# Designing an antibody Fv against a MoaD/ThiS family protein

The target is a MoaD/ThiS family protein from Gammaproteobacteria.

Target sequence: MNDLSAASETREVGINLFGGFRQFRKESTLSVNMESTFTVADLRRKVAGVFADDQEALSLLKASAFATDTRVLDETETVPTDVALALLPPVCGG

Starting Fv, numbered sequentially along each chain: VH: EVQLVESGGGLVQPGGSLRLSCAASGFTSSMSEAHWVRQAPGKGLEWVAATIVPTGETTYADSVKGRFTISADTSKNTAYLQMNSLRAEDTAVYYCARIPFGKGTGFHYWGQGTLVTVSS VL: DIQMTQSPSSLSASVGDRVTITCRASQSVKGSVAWYQQKPGKAPKLLIYSDDNLQSGVPSRFSGSRSGTDFTLTISSLQPEDFATYYCQQEDWSSTFGQGTKVEIK

Computed backbone of the complex, before any changes:
């Protein structure tokens, strides 16, 4: 009966940094480890750890979206597997 | 395989307007940054403007703020530079450049350039 | 805006020489720098991105490095085809280029 939500497999995900995120790091891609059960909100928290000492970066992250190469992800959805991600700064419409 | 082709350059009088286009082909993703870089005759490179193609976030060099507008149409895989209130110092070859998804930073792809001449 | 002051503005060197070109940023750069080569009548070509990553197809005699606010492009053994103008670029969202360095082969 007990669901052992045991450790999901941990995998590395690459996140391409767009726009203003490049001013905070030399590398244009972050590599983070995540569990397969991570929602986008969980991933955002993990990435916030990477920027923990930079309040400007944390503020931008809070307003930013995660995306695949084809679509923007909802905060509550599970992070897609086997695809690279983008971190997109906030937008002024479209 | 990847190509960027600028168009829309030409001769225009001061105070006039011109719209440049940069058609892209061979990309596998619409997620990219599109940039414009210009080079006045005999001078160095000057970065002009950028947009994030899927979202439309923009930034501009101080020298063109308020006069130029960068945009992109993802369905046509084309970026644009609308140039208004043109001045003689805007005379340059205008290059489009792209930072592709998944290849790090740097302008990996450049067009051939299109000449804009602002002269009375 | 971060200003990139590139030096020297020009240099002449012989085939086989080690050539060093420097860009100094006006303030601390948390991001990165790229380097481009441009030959007359052509678009620029990316050589180095993210300070020290060699672009595919670029010869290994080209390298980039950073020390504080100084960024350096090195050509370890200059070749005849390296006659060109070289530009640094800080890769922030609102980007800027250095003024360029013309390299002439003696």
């Amino acid at each position: 009966m007990n669901d052992l939500s045991a450790a999901s497999e941990t995998r590395e995900v690459g996140i391409n940094l767009f726009g203003g995120f490049r001013q905070f790091r030399k590398e244009s891609t972050l590599s983070v480890n995540m569990e397969s059960t991570f929602t986008v909100a969980d991933l955002r928290r993990k990435v916030a750890g990477v920027f923990a000492d930079d309040q400007e970066a944390l503020s931008l992250l809070k307003a930013s979206a995660f995306a695949t190469d084809t679509r923007v992800l909802d905060e509550t959805e599970t992070v897609p597997t086997d695809v690279a991600l983008a971190l997109l700064p906030p937008v002024c419409g479209g | 395989e990847v190509q960027l082709v600028e168009s829309g350059g030409g001769l225009v009088q001061p105070g006039g307007s011109l719209r440049l286009s940069c058609a892209a082909s061979g990309f596998t993703s619409s997620m990219s940054e599109a940039h414009w870089v210009r080079q006045a005759p005999g001078k160095g490179l000057e970065w002009v403007a950028a947009t994030i193609v899927p979202t439309g976030e923009t930034t501009y060099a101080d020298s063109v703020k308020g006069r130029f507008t960068i945009s992109a149409d993802t369905s046509k895989n084309t970026a644009y530079l609308q140039m208004n209130s043109l001045r003689a110092e805007d005379t340059a070859v205008y290059y489009c450049a792209r930072i592709p998804f998944g290849k790090g930073t740097g302008f990996h792809y450049w067009g051939q350039g299109t000449l804009v001449t602002v002269s009375s | 805006d971060i200003q990139m002051t590139q030096s020297p503005s020009s240099l002449s060197a012989s085939v086989g020489d080690r050539v060093t070109i420097t860009c100094r940023a006006s303030q601390s750069v948390k991001g990165s720098v790229a380097w481009y080569q441009q030959k007359p009548g052509k678009a620029p070509k990316l050589l180095i991105y993210s300070d020290d990553n060699l672009q595919s197809g670029v010869p290994s005699r080209f390298s980039g490095s950073r020390s504080g606010t100084d960024f350096t492009l090195t050509i370890s053994s200059l070749q005849p085809e390296d006659f060109a103008t070289y530009y640094c670029q800080q890769e922030d969202w609102s980007s800027t280029f250095g003024q360029g360095t013309k390299v002439e082969i003696k």

All structures and binding outcomes here are computed predictions, not laboratory measurements.

## The loops around target Lys26 and Ser28

What do heavy T105A in CDR-H3 and light S50D in CDR-L2 do to the starting design?

Prediction: The candidate scores far above the start, and both mutations are kept. Light Ser50 only grazes target Lys26, whereas Asp50 hydrogen-bonds to target Lys26 and Ser28 and rests against Glu27. Heavy Ala105 gives up threonine's packing against target Arg22 and Ser28 but keeps its backbone bond to Ser28. The aspartate's polar network plausibly helps, though neither mutation is tested alone.

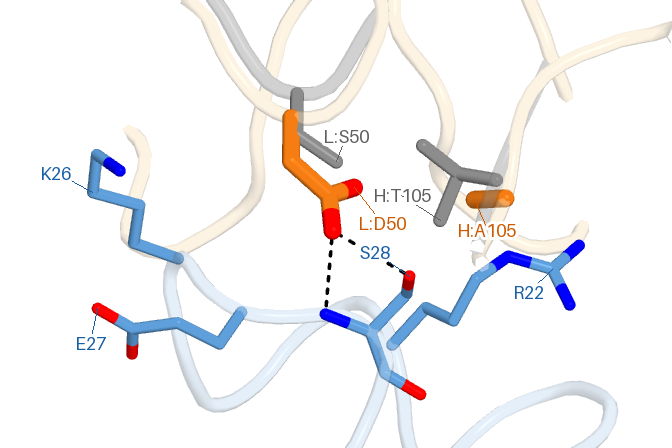
Light S50D and heavy T105A, old side chains gray and new ones orange, with target Arg22, Lys26, Glu27 and Ser28 in blue. These views use one predicted model apiece and draw its polar contacts as dashes; some don't hold up in repeat predictions, and the text doesn't count them.

What follows from adding heavy G56M and light D51R?

Prediction: The pair is predicted to destabilize the complex and is dropped. Light Asp51 lies against target Lys26, so arginine puts like charges side by side, a likely cost. Heavy position 56 makes no lasting target contact as either residue.

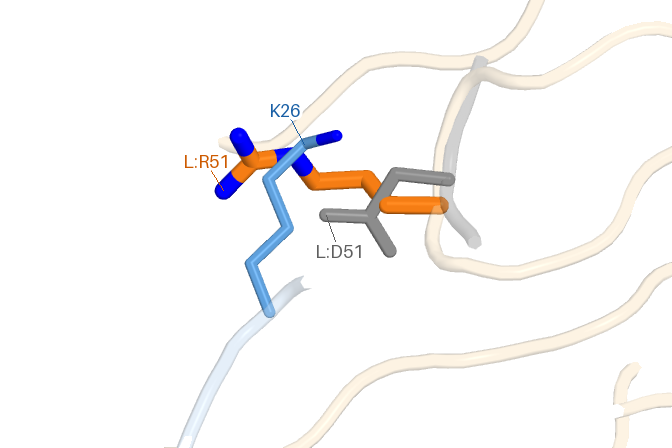
Light D51R beside target Lys26.

How does heavy G104D in CDR-H3 fare?

Prediction: It scores below the best design so far. Aspartate adds a hydrogen bond to target Thr29, which glycine merely brushes. However, light Asp50 loses its contacts with target Lys26 and Glu27, which may outweigh the gain.

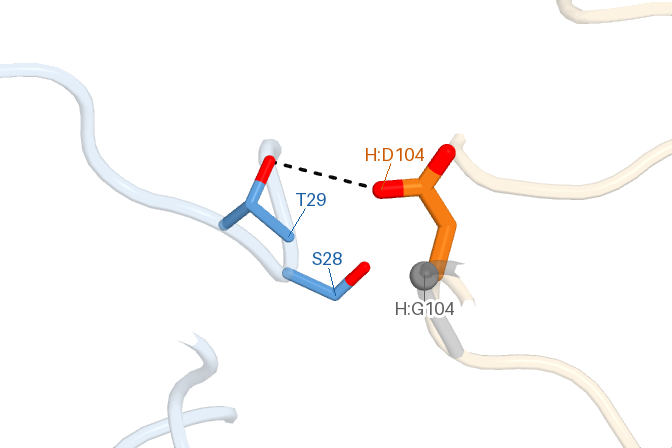
Heavy G104D with target Ser28 and Thr29.

What is the effect of light S32G in CDR-L1?

Prediction: This candidate is expected to be a stronger binder and is carried forward. Serine's packing and hydrogen bond with target Lys26 disappear, while light Asp50 trades its backbone bond to that lysine for packing. These contacts do not readily explain the gain.

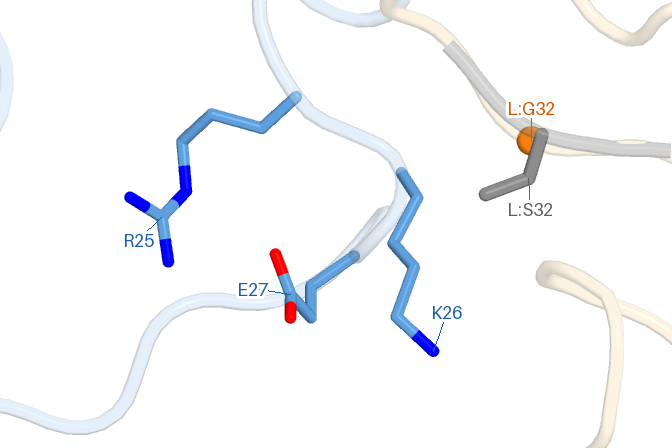
Light S32G near target Arg25, Lys26 and Glu27.

## The patch around target Phe18 and the polar surface beside it

How do heavy E57D in CDR-H2 and heavy F101L in CDR-H3 perform together?

Prediction: They score about level with the best design so far and are not adopted. The shorter acid contacts target Val91 instead of Gly94. Leucine retains phenylalanine's contacts with target Phe18, Asp69, Ala84 and Ala86, exchanging Thr68 and Leu85 for Asn16. An aromatic ring seems dispensable on this largely nonpolar patch.

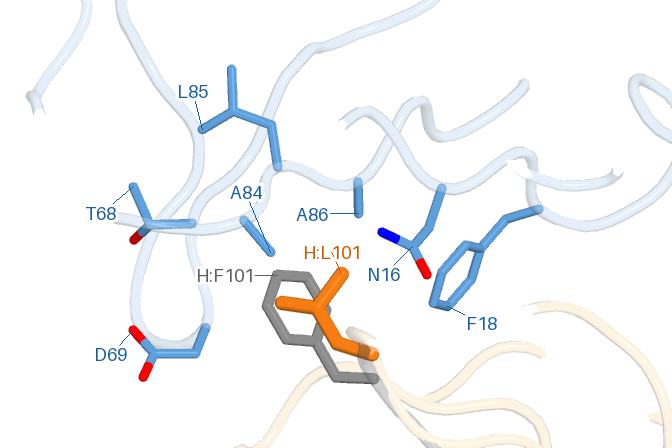
Heavy F101L among target Asn16, Phe18, Asp69 and Ala86.

What if heavy F101L is paired with light G31L?

Prediction: A much weaker binder is expected, so the pair is discarded. Heavy Leu101 covers much the same patch as phenylalanine. Light Leu31 presses against target Gln23, where glycine only skims the surface, and heavy Ser29 loses hold of target Asp69. Since heavy F101L is tolerated in the previous candidate, suspicion falls on the light-chain leucine.

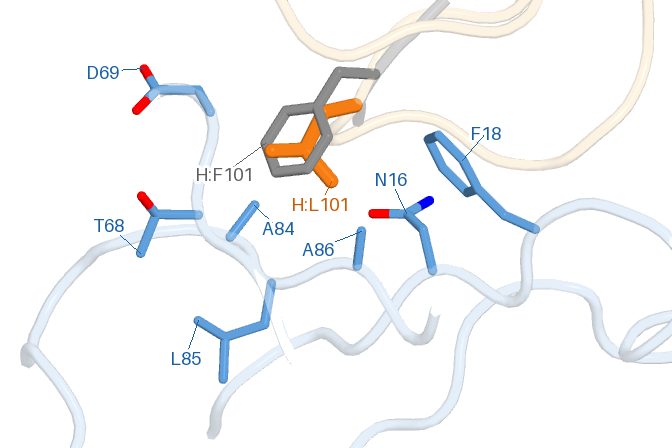
Heavy F101L with target Phe18, Thr68, Asp69 and Leu85.

Where do light Y49L, in the framework, and light D50N leave the design?

Prediction: The candidate scores below the best design so far. Light Asn50 stays against target Lys26 and Glu27 but loses aspartate's hydrogen bonds to Ser28, suggesting that a carboxylate is the better acceptor here. Light Leu49 also loses tyrosine's faint contact with that serine, so either mutation may contribute.

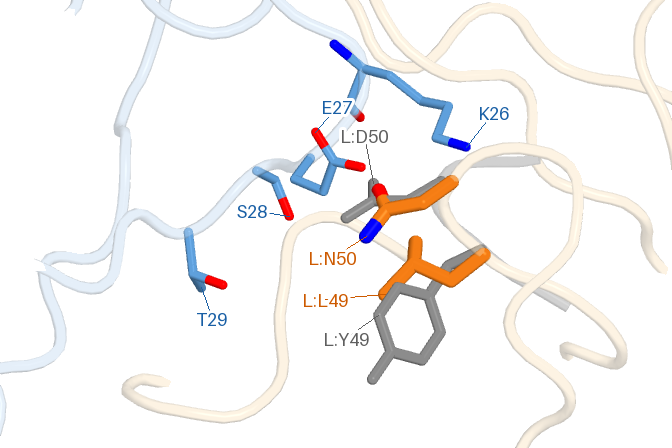
Light D50N and Y49L beside target Lys26 through Thr29.

What does heavy M31V do in CDR-H1?

Prediction: Computed binding is essentially unchanged, and methionine stays. Valine keeps target Asp69 but contacts Phe18 in place of Ala67 and Leu88. Heavy Ser30 gains hydrogen bonds to target Asp69 while heavy Gly102 loses its bond to target Asn16, perhaps an even trade.

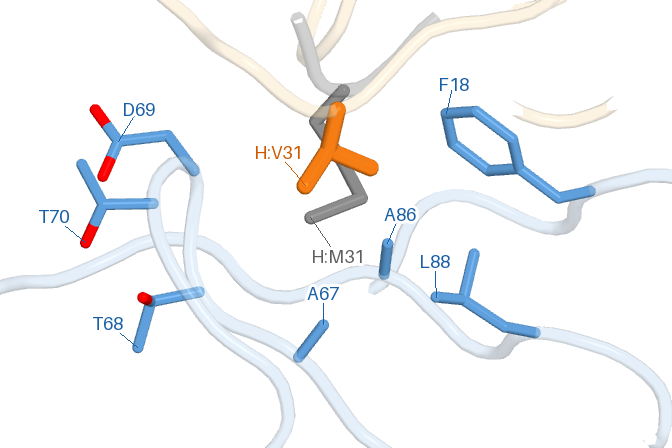
Heavy M31V with target Phe18, Ala67, Asp69 and Leu88.

What happens when heavy E33Q and light D51N turn acids into amides?

Prediction: They are predicted to destabilize the complex greatly and are rejected. Heavy Glu33 lies against target Phe18, hydrogen-bonds to the Gly19 backbone and forms a salt bridge with Arg22, while light Asp51 meets target Lys26. Losing charge complementarity is a plausible cause, but the candidate cannot be placed reliably on the target, so its contacts are unknown.

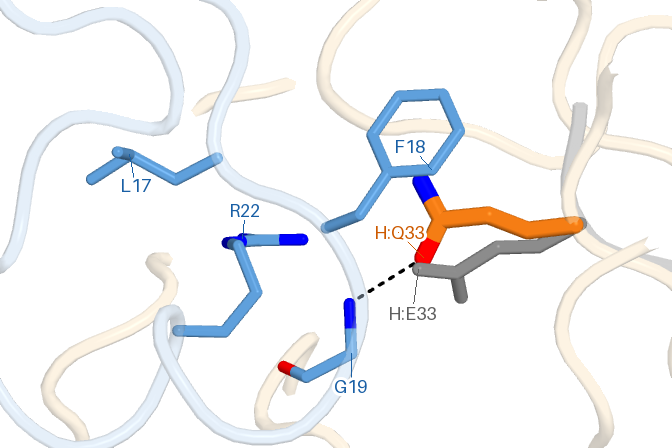
Heavy E33Q with target Phe18, Gly19 and Arg22.

## CDR-L1 along target Gln23 and Phe24

How does the complex respond to light K30F and G31S?

Prediction: Weaker binding is expected, and neither is kept. Light Phe30 preserves the backbone bond to target Lys26 but loses lysine's salt bridge to target Asp54 and its packing against Phe24. Light Ser31, like glycine, hardly engages the target, so the missing lysine is the likelier cause.

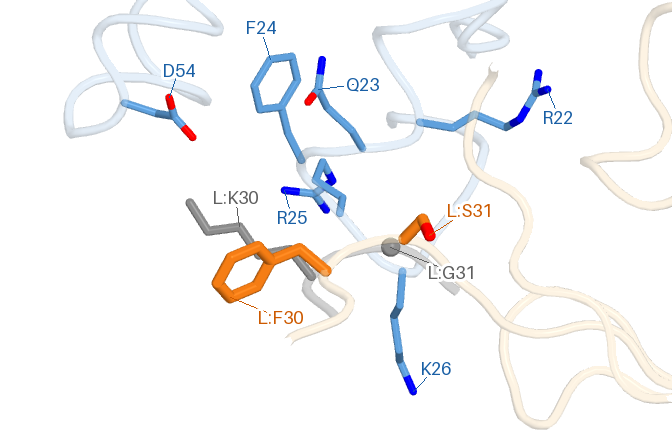
Light K30F and G31S with target Gln23, Phe24, Lys26 and Asp54.

What about light K30R together with light D52L?

Prediction: The candidate roughly ties with the best design so far, which stands. Arginine preserves lysine's contacts and adds a salt bridge to target Glu56, while leucine forfeits the bridge from light Asp52 to target Lys26. The two effects may cancel.

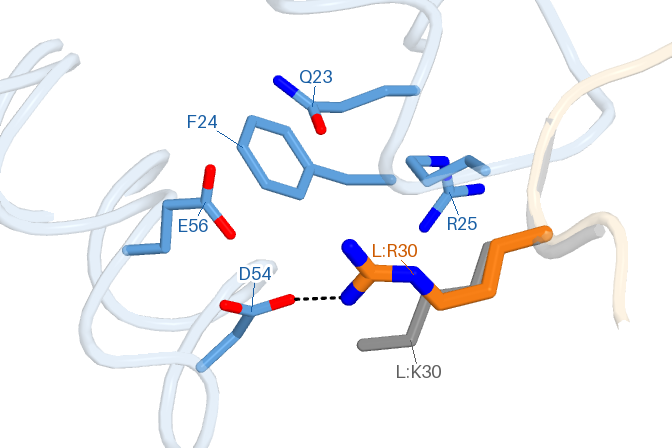
Light K30R near target Phe24, Asp54 and Glu56.

How does light G31L behave alone?

Prediction: It is predicted to destabilize the complex, so glycine remains. Leucine again leans on target Gln23, and heavy Pro54 loses contact with target Leu88. This loop may need a small residue or glycine's backbone freedom more than extra packing.

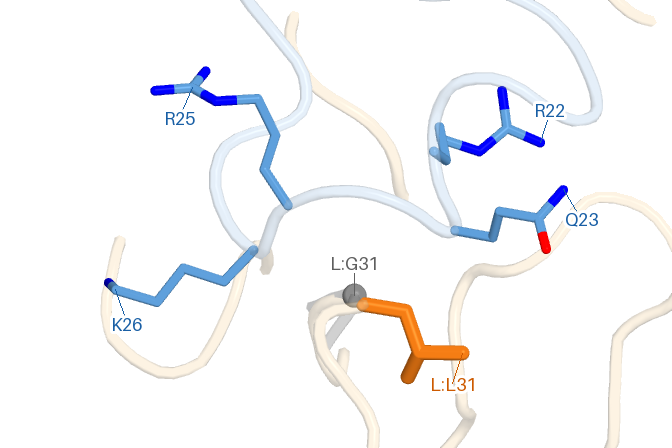
Light G31L beside target Arg22, Gln23, Arg25 and Lys26.

## The heavy chain along target Leu88 to Val91

What results from combining heavy I52L, E57D and F101L?

Prediction: The candidate scores above the best design so far, and all three are kept. Heavy Leu52 retains isoleucine's contacts with target Phe18 and Pro89 and also reaches Leu88. Heavy Asp57 and Leu101 repeat the contacts they make as a pair. Because that pair alone is neutral, I52L appears to supply the gain in this background, probably through a better hydrophobic fit.

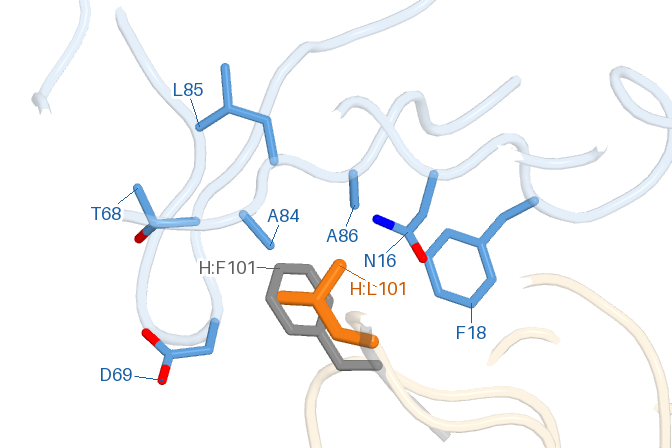
Heavy F101L against target Asn16, Phe18, Ala84 and Ala86.

What do heavy L52Y and D57Y do in CDR-H2?

Prediction: This is expected to be a far weaker binder and is set aside. Heavy Tyr52 trades target Pro89 for Ala86 and a bond to the Thr68 backbone. Heavy Tyr57 spreads over target Leu88 through Val91, where aspartate meets only Val91. The binding pose moves and other heavy-chain contacts break, suggesting that the rings are too bulky for the original fit.

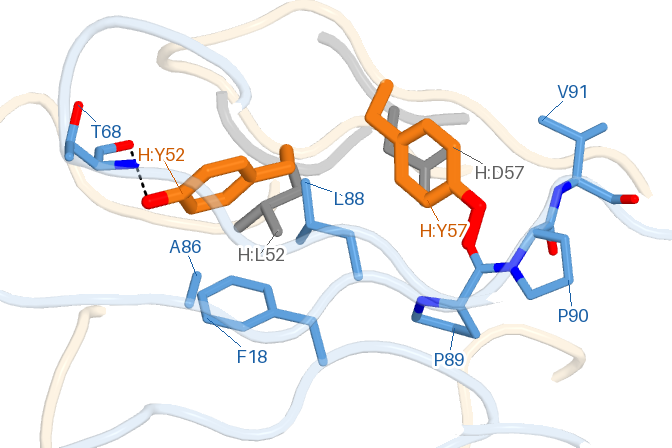
Heavy L52Y and D57Y, with the old binder laid onto the new pose, near target Phe18, Thr68 and Leu88 through Val91.

How do heavy H35W, T55F and A105Q fare?

Prediction: They score far below the best design so far and are dropped. Heavy Trp35 scarcely reaches target Arg22, where histidine has no steady contact. Heavy Phe55 replaces threonine's glancing contacts with packing against target Ala67 and Leu88. Heavy Gln105 hydrogen-bonds to target Leu17 and Arg22 instead of Ser28. The antibody shifts and heavy Leu52 loses target Leu88 and Pro89, possibly because of the combined bulk.

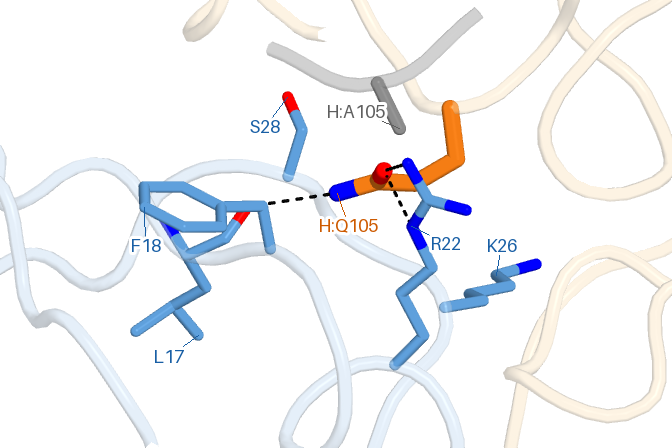
Heavy A105Q with target Leu17, Arg22 and Ser28.

## The whole interface

The best design overall carries heavy I52L, E57D, F101L and T105A with light S32G and S50D. It scores far above the start, and its interface is predicted with confidence.

Final sequence: VH: EVQLVESGGGLVQPGGSLRLSCAASGFTSSMSEAHWVRQAPGKGLEWVAATLVPTGDTTYADSVKGRFTISADTSKNTAYLQMNSLRAEDTAVYYCARIPLGKGAGFHYWGQGTLVTVSS VL: DIQMTQSPSSLSASVGDRVTITCRASQSVKGGVAWYQQKPGKAPKLLIYDDDNLQSGVPSRFSGSRSGTDFTLTISSLQPEDFATYYCQQEDWSSTFGQGTKVEIK

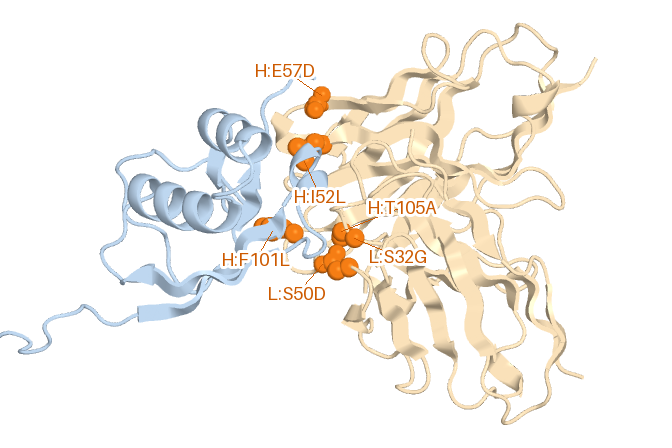
The final complex, target pale blue and binder pale orange, with side chains that differ from the start as orange spheres.

The predictions favor medium-sized hydrophobic side chains around target Phe18 and Leu88: leucine at heavy 52, leucine or phenylalanine at heavy 101, and methionine or valine at heavy 31. On the polar surface they favor acids, with heavy Glu33 facing target Arg22, light Asp50 bonding to target Ser28, and light Asp51 and Asp52 beside target Lys26. Light 30 suits a positive side chain that reaches target Asp54.

Small residues are preferred at light 31 and 32 and heavy 104 and 105. The predictions argue against neutralizing the central acids, placing positive charge beside target Lys26, or crowding CDR-H2 with aromatic rings, although these cautions rest on mutations tested in combination.